# How a Nanobody Meets a Small Domain of Unknown Function

The target is a DUF3892 domain-containing protein from the bacterium *Algoriphagus*; "DUF" marks a domain of unknown function. The chain shown may be one domain of a longer protein.

Target sequence: MTRLRILCCKKFQDSEQKIEITQVGGVNARGEKWAISTKDAVHGIQNGDYEFYIVHEFQELEVLVSEDPEKHLFARGLGYLHNLLEDLPDCP

The site is mostly strand and loop. Arg3, Arg5, Leu7, Val27, Asn28, Tyr53, Val55 and Glu60 lie in strands; Ala29, Glu57, Phe58, Leu88 and Pro89 lie in loops; Asp87 sits in a helix. It therefore mixes two positive charges, several acids and a good deal of greasy surface.

The binder is a nanobody, a single antibody domain that reaches its target mainly through three loops, CDR1, CDR2 and CDR3. Residues are numbered sequentially along each chain.

Starting binder: QVQLVESGGGLVQAGDSLRVSCAGSGFDFDSYDLGWFRQAPGKEREFVASITFVGVTFYADSVRGRFTISRDNAESMMYLQMNSLKPEDTAVYYCAAITFPDDDDEGSPSSQYWGQGTQVTVSS

Backbone model:
């Protein structure tokens, strides 16, 4: 099990549709950049290969896979209704 | 041994700018996320801004566009440039540093350090 901190994501929004997170990325403990598609991140979580988290206001929040058929990544903070992954900056 | 020391607070008028600084010592400064929190009289401490160990910044909505956080790892310093100050910004400003465990190292605890705070007062 590899635990990784997500520092950025790539977002896609067609016209007036909802925001979709298509990629997540970060920097590992050795200073190496990594990026993985949402599809591969979901697969890695479900297989037990990966665990992801974000840091929001100095608190760790786990990244989960939605129950919807289209499987999305999300992070929920206490008192927040929206997906906090959407608040991350775009990956370079 | 570990120290975070704020400086640069003071009394200013609404619309003024002020830069507060935080000096870190006694720990591996470069590997920590850094942040500013503030606490006004009678209120809970609230998040102001943070900067990750790789330089990504985050801001509370109330300060976005007016405040800029930065870090200088060579000098072990963090800064908060506060522009267009408002009376509502009056508070004690605390710097903080935190790191999280590496992957696969379940035995490594997070470490969190706080400074003593510096008073910023904005008169109307």
């Amino acid at each position: 099990m590899t635990r990784l901190r997500i520092l950025c994501c790539k977002k896609f929004q067609d016209s007036e549709q909802k925001i979709e997170i298509t990629q997540v990325g970060g920097v590992n403990a050795r200073g190496e950049k990594w990026a993985i598609s949402t599809k591969d991140a979901v697969h890695g979580i479900q297989n037990g290969d990966y665990e992801f988290y974000i840091v929001h206001e100095f608190q760790e929040l786990e990244v989960l896979v939605s129950e919807d058929p289209e499987k999305h990544l999300f992070a929920r903070g206490l008192g927040y209704l929206h997906n906090l992954l959407e608040d991350l900056p775009d990956c370079p | 041994q570990v120290q975070l020391v704020e400086s640069g607070g003071g009394l200013v008028q609404a619309g003024d700018s002020l830069r507060v600084s935080c000096a870190g010592s006694g720990f591996d400064f470069d590997s920590y996320d850094l942040g500013w929190f503030r606490q006004a009289p009678g209120k809970e401490r609230e998040f102001v801004a943070s900067i990750t160990f790789v330089g990504v910044t985050f801001y509370a909505d109330s300060v976005r566009g007016r405040f800029t956080i930065s870090r200088d790892n060579a000098e072990s310093m963090m800064y908060l440039q506060m522009n267009s100050l408002k009376p509502e910004d009056t508070a004690v400003y605390y710097c903080a540093a935190i790191t999280f465990p590496d992957d696969d190292d379940e035995g490594s605890p997070s470490s969190q350090y706080w400074g003593q705070g510096t008073q910023v007062t904005v008169s109307s």

All structures and binding effects described here are computed predictions; nothing was measured. Each variant is compared with the best design so far and replaces it only if the prediction favors it.

## 1. Asp33Ser + Leu34Ile + Ile98Tyr

Two mutations fall in CDR1 and one in CDR3. In the starting design, binder Asp33 forms a salt bridge with target Arg5, Leu34 lightly meets target Phe58, and Ile98 rests against that same Phe58.

The variant is far inferior by the score, so the starting design stays in place. The model no longer settles on a trustworthy placement, and no new contacts can be read. Serine has no charge to offer Arg5, which is a likely part of the loss, though the three mutations are not separated.

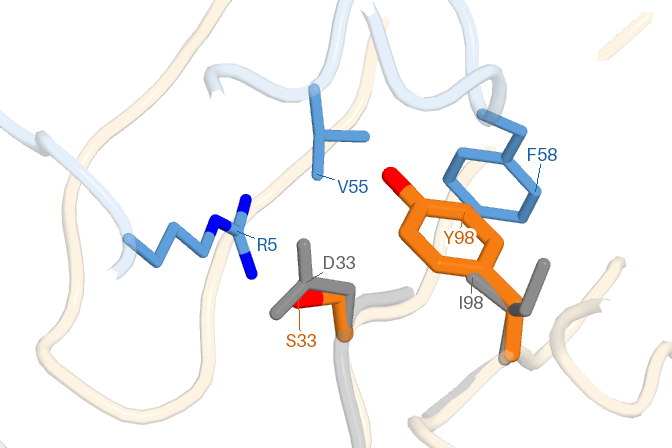
Asp33Ser and Ile98Tyr laid onto the earlier design's pose, with old side chains in gray, new ones in orange and target residues Arg5, Val55 and Phe58 in blue. Throughout, dashed lines are the polar contacts of just the one model drawn; the description keeps to bonds found in a majority of the models.

## 2. Ser50Arg + Val54Ala

Both positions are in CDR2. Binder Ser50 is a small residue set against target Phe58, while Val54 covers target Leu7.

This variant comes out far behind in the prediction and is not carried forward. Its placement on the target is too uncertain to interpret. One plausible reading is that long, charged arginine suits the spot beside Phe58 poorly, while alanine offers Leu7 less greasy surface than valine did.

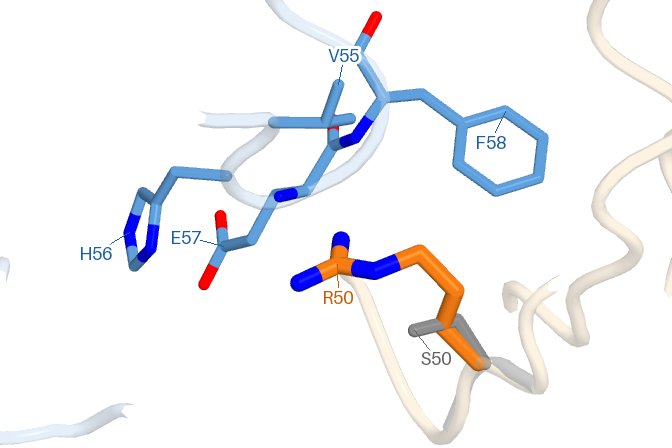
Ser50Arg laid onto the earlier design's pose, near target Val55, His56, Glu57 and Phe58.

## 3. Phe100Leu + Gln112Asp

Binder Phe100, in CDR3, lies against target Val55, Phe58 and Glu60. Gln112, near the end of the same loop, makes only slight contact with target Phe58.

The modelled interaction gets much weaker, and the starting design remains the reference. No reliable pose comes back. Leucine is greasy but lacks phenylalanine's broad aromatic ring, so it may fill this area less well; the new negative charge at position 112 could also contribute.

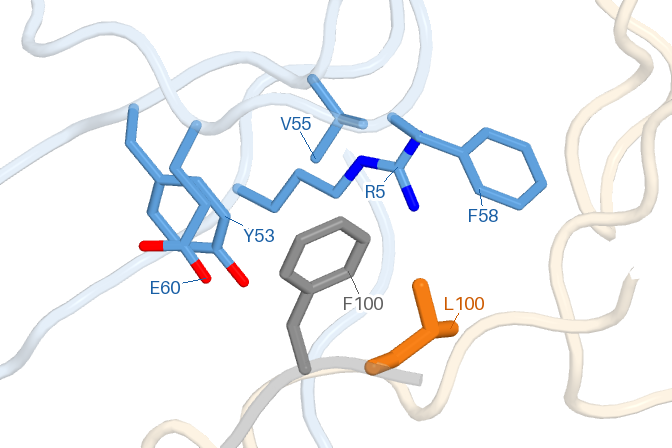
Phe100Leu beside target Arg5, Tyr53, Val55, Phe58 and Glu60.

## 4. Phe53Ile + Ala96Ser

In CDR2, binder Phe53 grazes target Arg5 and Val27. In CDR3, Ala96 has a similarly light contact with target Phe58.

By the score, the variant is far inferior, and it is set aside. The model gives no dependable arrangement from which to read contacts. Both old contacts were light, so they do not explain so large a drop.

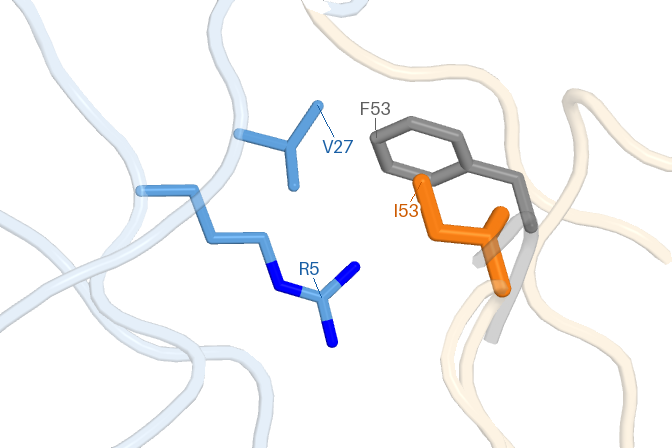
Phe53Ile near target Arg5 and Val27.

## 5. Val56Thr + Asp103Gly

Binder Val56, in CDR2, sits against target Pro89. Asp103, in CDR3, lies against target Thr2 and Arg3.

The variant is superior by the score and becomes the best design so far. Thr56 keeps the contact with Pro89, and Gly103 now pairs with Arg3 through a hydrogen bond between the two backbones. That bond may help, since it needs no side chain at all, but the two mutations were made together and their shares are unknown.

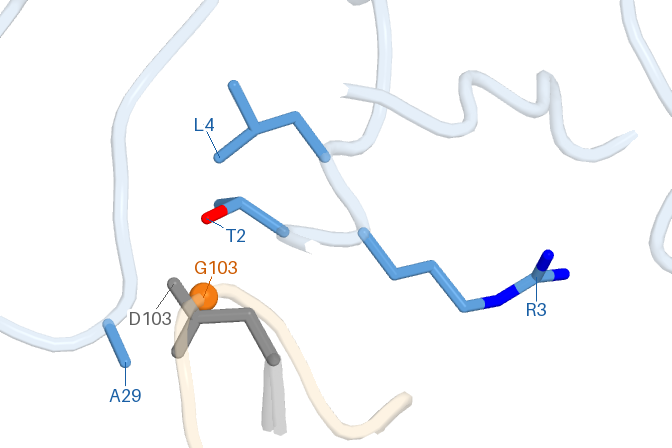
Asp103Gly near target Thr2, Arg3, Leu4 and Ala29.

## 6. Leu34Phe + Phe58Met + Phe100Tyr

In the best design so far, binder Leu34 just reaches target Phe58. Binder Phe58, in CDR2, lightly meets target Asp87 and Leu88, and Phe100 rests on target Tyr53, Val55 and Glu60.

The prediction puts this variant far behind, so the best design is unchanged. Phe34 still touches target Phe58 only slightly. Met58 turns to target His56 and Glu57, leaving Asp87 and Leu88, while Tyr100 keeps its old partners and adds Arg5. The abandoned contact with Leu88 may matter, but no single mutation can be blamed.

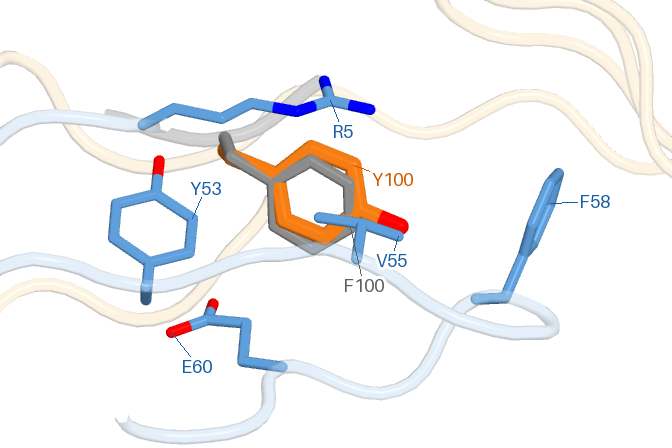
Phe100Tyr beside target Arg5, Tyr53, Val55, Phe58 and Glu60.

## 7. Phe53Ile + Asp104Leu

Binder Phe53 now lies against target Leu7 and Val27. Asp104, in CDR3, brushes target Thr2.

The modelled interaction gets far weaker, and the variant is dropped. Ile53 holds on to Leu7 but loses Val27, and Leu104 makes a slight contact with Arg3 instead of Thr2. The whole pose shifts, and Ala96 loses its contact with target Phe58. Isoleucine's smaller surface may explain the missing Val27 contact, though the effect of Asp104Leu cannot be separated.

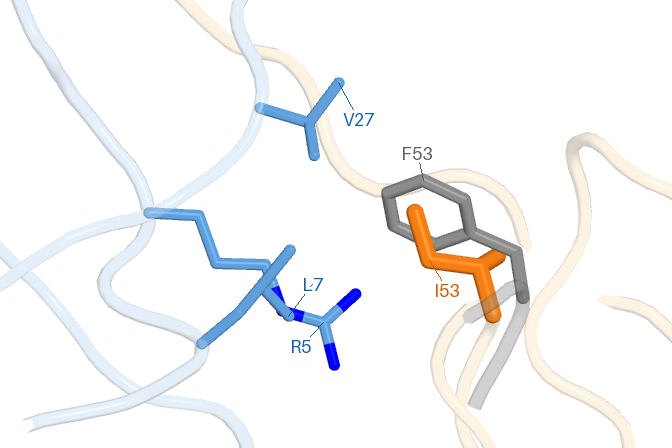
Phe53Ile near target Arg5, Leu7 and Val27.

## 8. Asp33Gly + Phe53His + Pro101Ile

Three contacts are altered at once. Binder Asp33 has its salt bridge with target Arg5, Phe53 covers target Leu7 and Val27, and the backbone of Pro101 in CDR3 makes a hydrogen bond to target Tyr53.

This variant is inferior by a wide margin in the score, and the reference design stands. Its binding position cannot be modelled with confidence. Glycine removes the charge facing Arg5, and histidine is more polar than the phenylalanine that covered Leu7; either change could plausibly hurt.

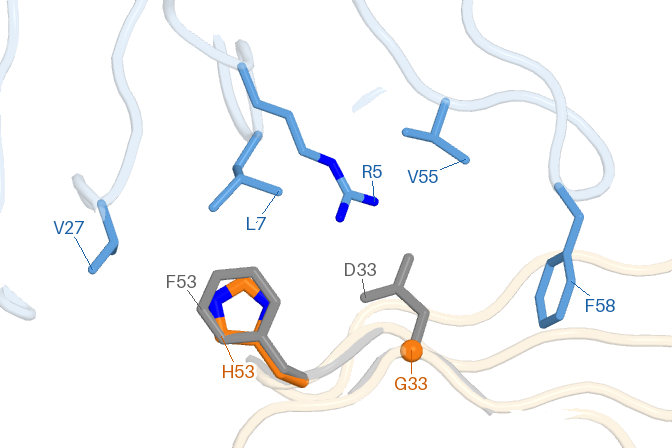
Asp33Gly and Phe53His laid onto the earlier design's pose, near target Arg5, Leu7, Val27, Val55 and Phe58.

## 9. Thr52Asp + Glu106Asp + Ser110Pro

Binder Thr52, in CDR2, has a slight contact with target Arg5. Glu106 and Ser110, both in CDR3, have no steady contact with the target.

The variant comes out ahead in the prediction and is carried forward as the new best design. Asp52 lightly touches Arg5 and Leu7, Pro110 grazes Glu60, and Asp106 remains without a steady contact. Phe100, itself unchanged, regains target Phe58. A negative charge near positive Arg5 is a sensible partial explanation, but the three mutations are untested apart.

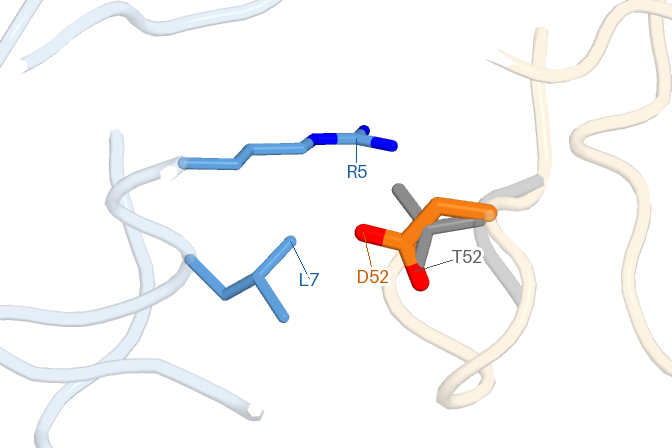
Thr52Asp near target Arg5 and Leu7.

## 10. Asp104Glu + Gln112Arg

Both mutations are in CDR3. In the new best design, Asp104 has no steady contact with the target, and Gln112 only lightly meets target Phe58.

By the score the variant is inferior, though not drastically so, and it is not kept. Yet it gains contacts: Glu104 lies against Thr2, the Arg112 side chain hydrogen-bonds to the backbone of target Phe58, and Asp33 now also rests on Phe58. The contacts do not explain the result, a reminder that more of them need not mean a better predicted binder.

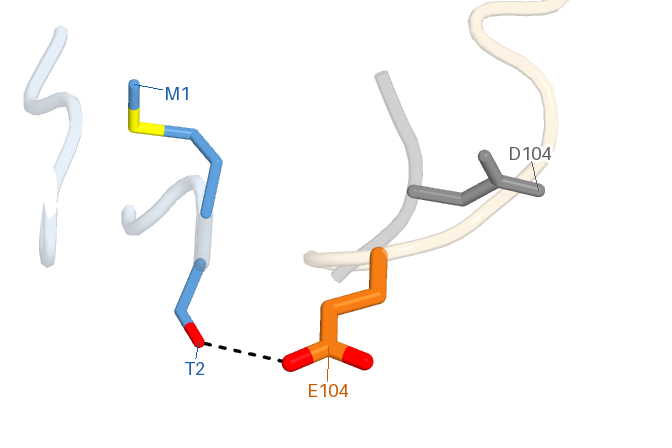
Asp104Glu near target Met1 and Thr2.

## 11. Asp52Asn + Phe53Leu

These neighbors are in CDR2. Binder Asp52 lightly touches target Arg5 and Leu7, and Phe53 covers Leu7.

The modelled interaction becomes much weaker, leaving the best design as it was. On paper little moves: Asn52 still grazes Arg5 and Leu7, Leu53 still covers Leu7, and Asp33 gains contact with target Phe58. What the contact pattern hides is charge. Asparagine is neutral, so a lost attraction to Arg5 may contribute, as may the loss of the aromatic ring at position 53.

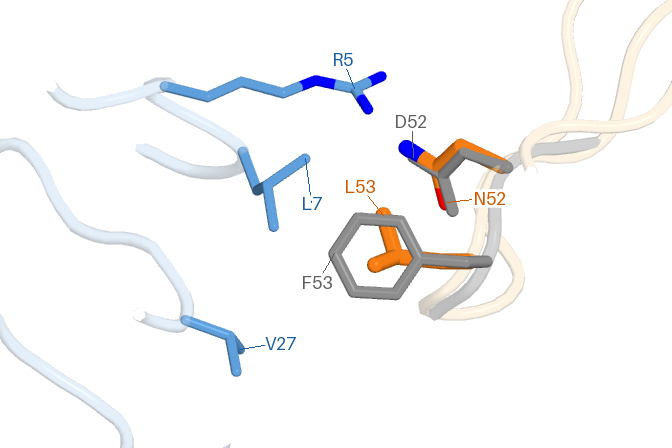
Asp52Asn and Phe53Leu near target Arg5, Leu7 and Val27.

## 12. Gly35Leu + Asp105Leu + Gln112Pro

Binder Gly35, in CDR1, has a slight contact with target Phe58, as does Gln112 in CDR3. Asp105, also in CDR3, has no steady target contact.

The prediction places this variant far behind, and it goes no further. The model cannot fix a credible pose. Leucine is much bulkier than glycine, so crowding near Phe58 is one possible cause, but the other two mutations could matter too.

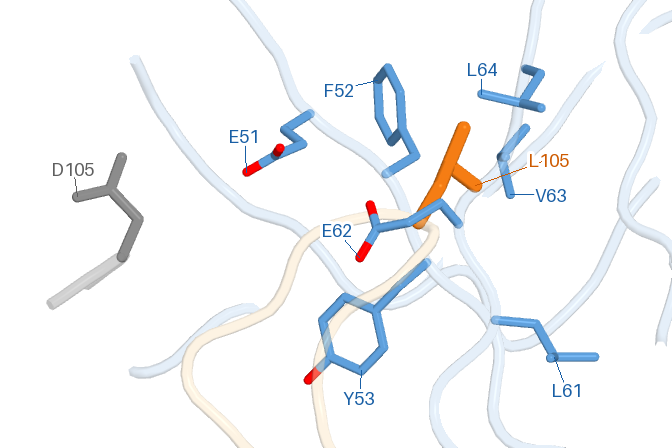
Asp105Leu laid onto the earlier design's pose, near target Glu51, Phe52, Tyr53, Leu61, Glu62, Val63 and Leu64.

## 13. Phe58Tyr + Asp104Glu + Gln112Arg

The two mutations of variant 10 return with a third, in CDR2. Binder Phe58 rests on target Leu88, Asp104 has no steady contact, and Gln112 lightly touches target Phe58.

Again the score is plainly inferior, and the best design is retained. Tyr58 makes only slight contact with Leu88 and Pro89, and Glu104 with Met1. The Arg112 side chain again hydrogen-bonds to the backbone of target Phe58, on which Asp33 also rests. Tyrosine's added polar group may suit greasy Leu88 less well, but the pair already lowered the score without it.

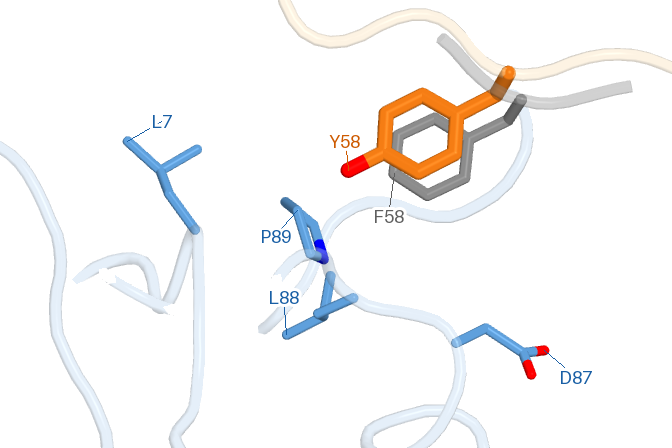
Phe58Tyr near target Leu7, Asp87, Leu88 and Pro89.

## 14. Phe53Glu + Phe58Tyr + Ile98Arg

Binder Phe53 covers target Leu7, binder Phe58 rests on target Leu88, and Ile98 lies against target Phe58.

This variant is far inferior by the score and is rejected, despite a busy set of contacts. Glu53 forms a salt bridge with Arg5 in place of the Leu7 contact. Tyr58 only grazes Val55, His56 and Leu88. Arg98 stays against target Phe58, and its side chain hydrogen-bonds to that residue's backbone. Asp33 and Ser50 also reach Phe58, and Phe100 reaches Arg5. Perhaps the new charged contacts do not repay the loss of greasy cover over Leu7.

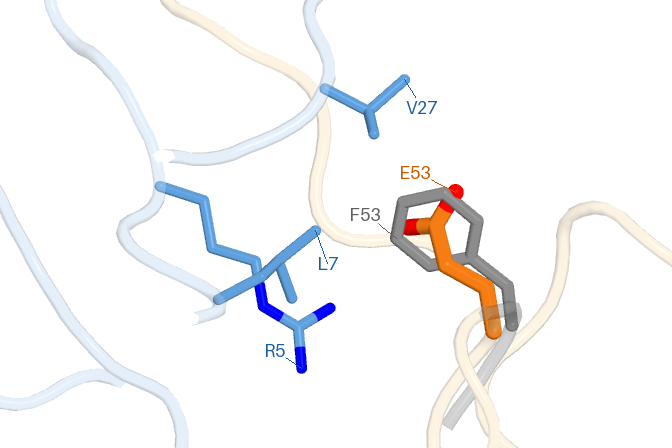
Phe53Glu near target Arg5, Leu7 and Val27.

## 15. Asp33Met + Leu34Arg + Gly103Trp

Binder Asp33 holds its salt bridge with target Arg5, Leu34 slightly touches target Phe58, and Gly103 shares a backbone-to-backbone hydrogen bond with target Arg3.

The modelled interaction weakens greatly, and the best design stays put. No pose can be trusted, so the new contacts are unknown. Methionine cannot replace aspartate's charge, and tryptophan is vastly larger than glycine; both are reasonable suspects.

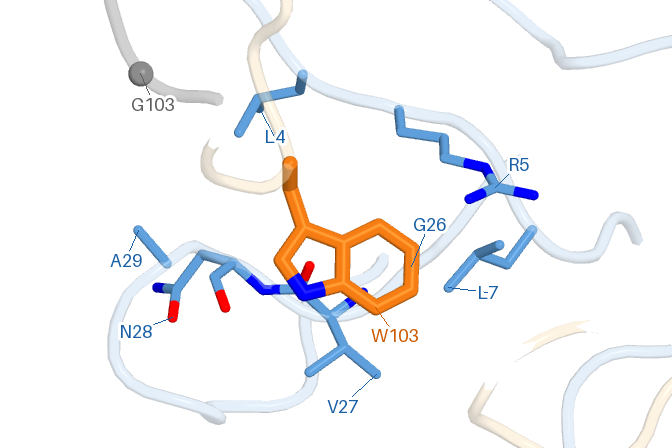
Gly103Trp laid onto the earlier design's pose, near target Leu4, Arg5, Leu7, Gly26, Val27, Asn28 and Ala29.

## 16. Phe53Val + Val54Thr + Phe58Trp

All three mutations are in CDR2. Binder Phe53 and Val54 together cover target Leu7, and binder Phe58 rests on target Leu88.

The variant comes out far behind in the prediction, so nothing is carried forward. Val53 and Thr54 each touch Leu7 only slightly, whereas Trp58 keeps Leu88 and adds Asp87. The likely weakness is at Leu7: valine is smaller than phenylalanine, and threonine is more polar than valine.

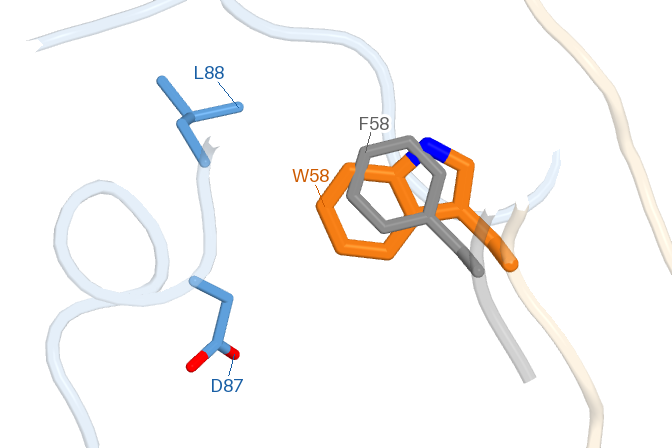
Phe58Trp near target Asp87 and Leu88.

## 17. Asp33Gly + Asp105Glu

Binder Asp33 forms the salt bridge with target Arg5. Asp105 has no steady target contact, and its replacement keeps the negative charge.

By the score this variant is far inferior, and the best design survives unchanged. The model loses its confident placement. Suspicion falls on Asp33Gly, which removes the charge facing Arg5, although the pair was not split.

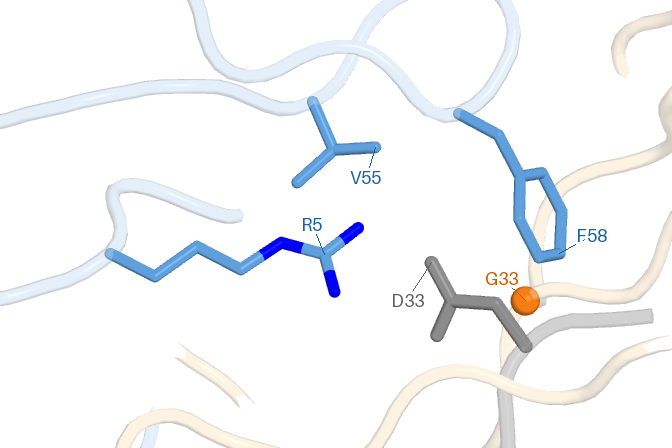
Asp33Gly near target Arg5, Val55 and Phe58.

## 18. Asp33His + Phe53Tyr + Asp102Ser

Binder Asp33 pairs with target Arg5, Phe53 covers target Leu7, and Asp102 in CDR3 lightly touches target Asn28 and Ala29.

The prediction again falls far short of the best design, which is kept. There is no reliable pose to examine. Histidine lacks aspartate's negative charge, so the partnership with Arg5 is probably lost; the contributions of the other two mutations remain open.

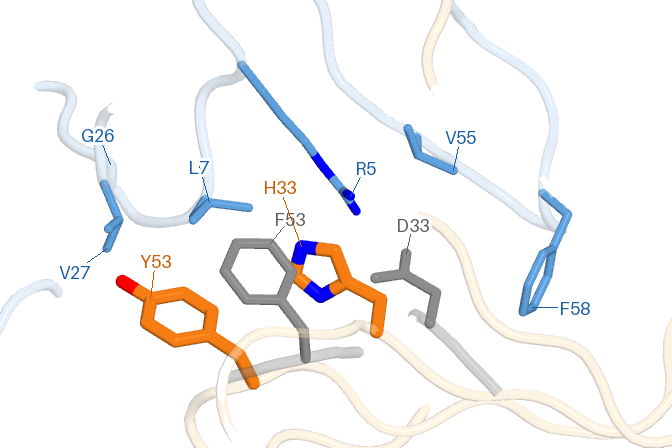
Asp33His and Phe53Tyr near target Arg5, Leu7, Gly26, Val27, Val55 and Phe58.

## 19. Asp52Asn + Phe58Tyr + Ile98Leu

Binder Asp52 grazes target Arg5 and Leu7, binder Phe58 rests on target Leu88, and Ile98 lies against target Phe58.

The modelled interaction is much weaker, and the variant is not adopted. The binder takes up a different pose: Asn52 lightly meets Tyr53, Tyr58 moves to Ala29, and Leu98 to Val27. All three original contacts are gone. Losing the charge near Arg5 may contribute, but the contacts cannot say which mutation prompts the move.

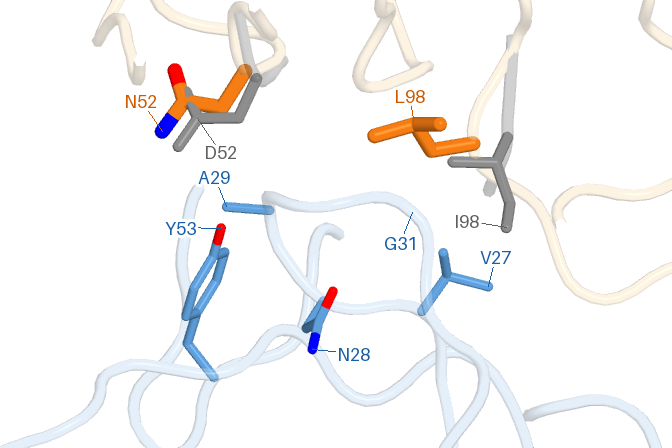
Asp52Asn and Ile98Leu, with the old binder laid onto the new pose, near target Val27, Asn28, Ala29, Gly31 and Tyr53.

## The best design and what this target wants

The overall best is the variant from trial 9. It carries Thr52Asp, Val56Thr, Asp103Gly, Glu106Asp and Ser110Pro, and is far superior to the start by the score.

Final binder: QVQLVESGGGLVQAGDSLRVSCAGSGFDFDSYDLGWFRQAPGKEREFVASIDFVGTTFYADSVRGRFTISRDNAESMMYLQMNSLKPEDTAVYYCAAITFPDGDDDGSPPSQYWGQGTQVTVSS

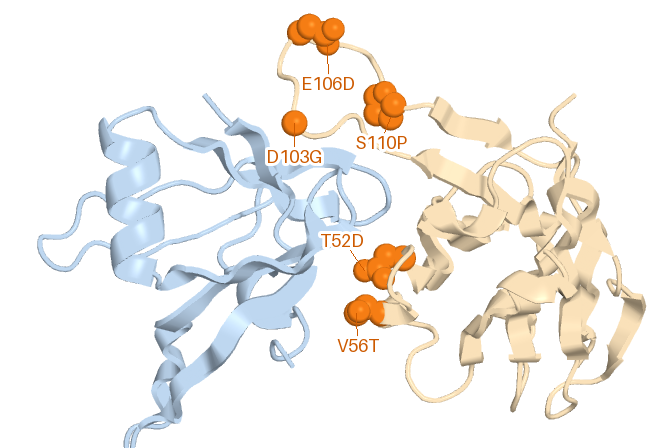
The whole final complex, with the target in pale blue, the binder in pale orange and the side chains that differ from the start shown as orange spheres.

The predictions favor a negative charge facing target Arg5. Asp33 supplies it through a salt bridge, and every variant replacing it, whether with serine, glycine, methionine or histidine, falls far behind, though always alongside other mutations. Asp52 may add to this: it arrives in an improved variant, and both variants changing it to asparagine do badly.

Over target Leu7, they favor keeping Phe53 and Val54. No substitute at either position succeeds, and even a glutamate that reaches Arg5 from position 53 does not rescue its variant. Phe58 suits the area around Leu88, while Ile98 and Phe100 serve the greasy patch around target Phe58 and Val55. Alternatives at these positions also fail, but always in company, so the evidence supports caution rather than a strict rule.

At the edge, Thr56 works against Pro89, and Gly103 lets the backbone meet Arg3; the one bulky replacement tried there, tryptophan, sits in a failed variant. What to avoid, then, is giving up the charge at position 33, thinning or charging the cover over Leu7, and judging a design by its number of contacts alone.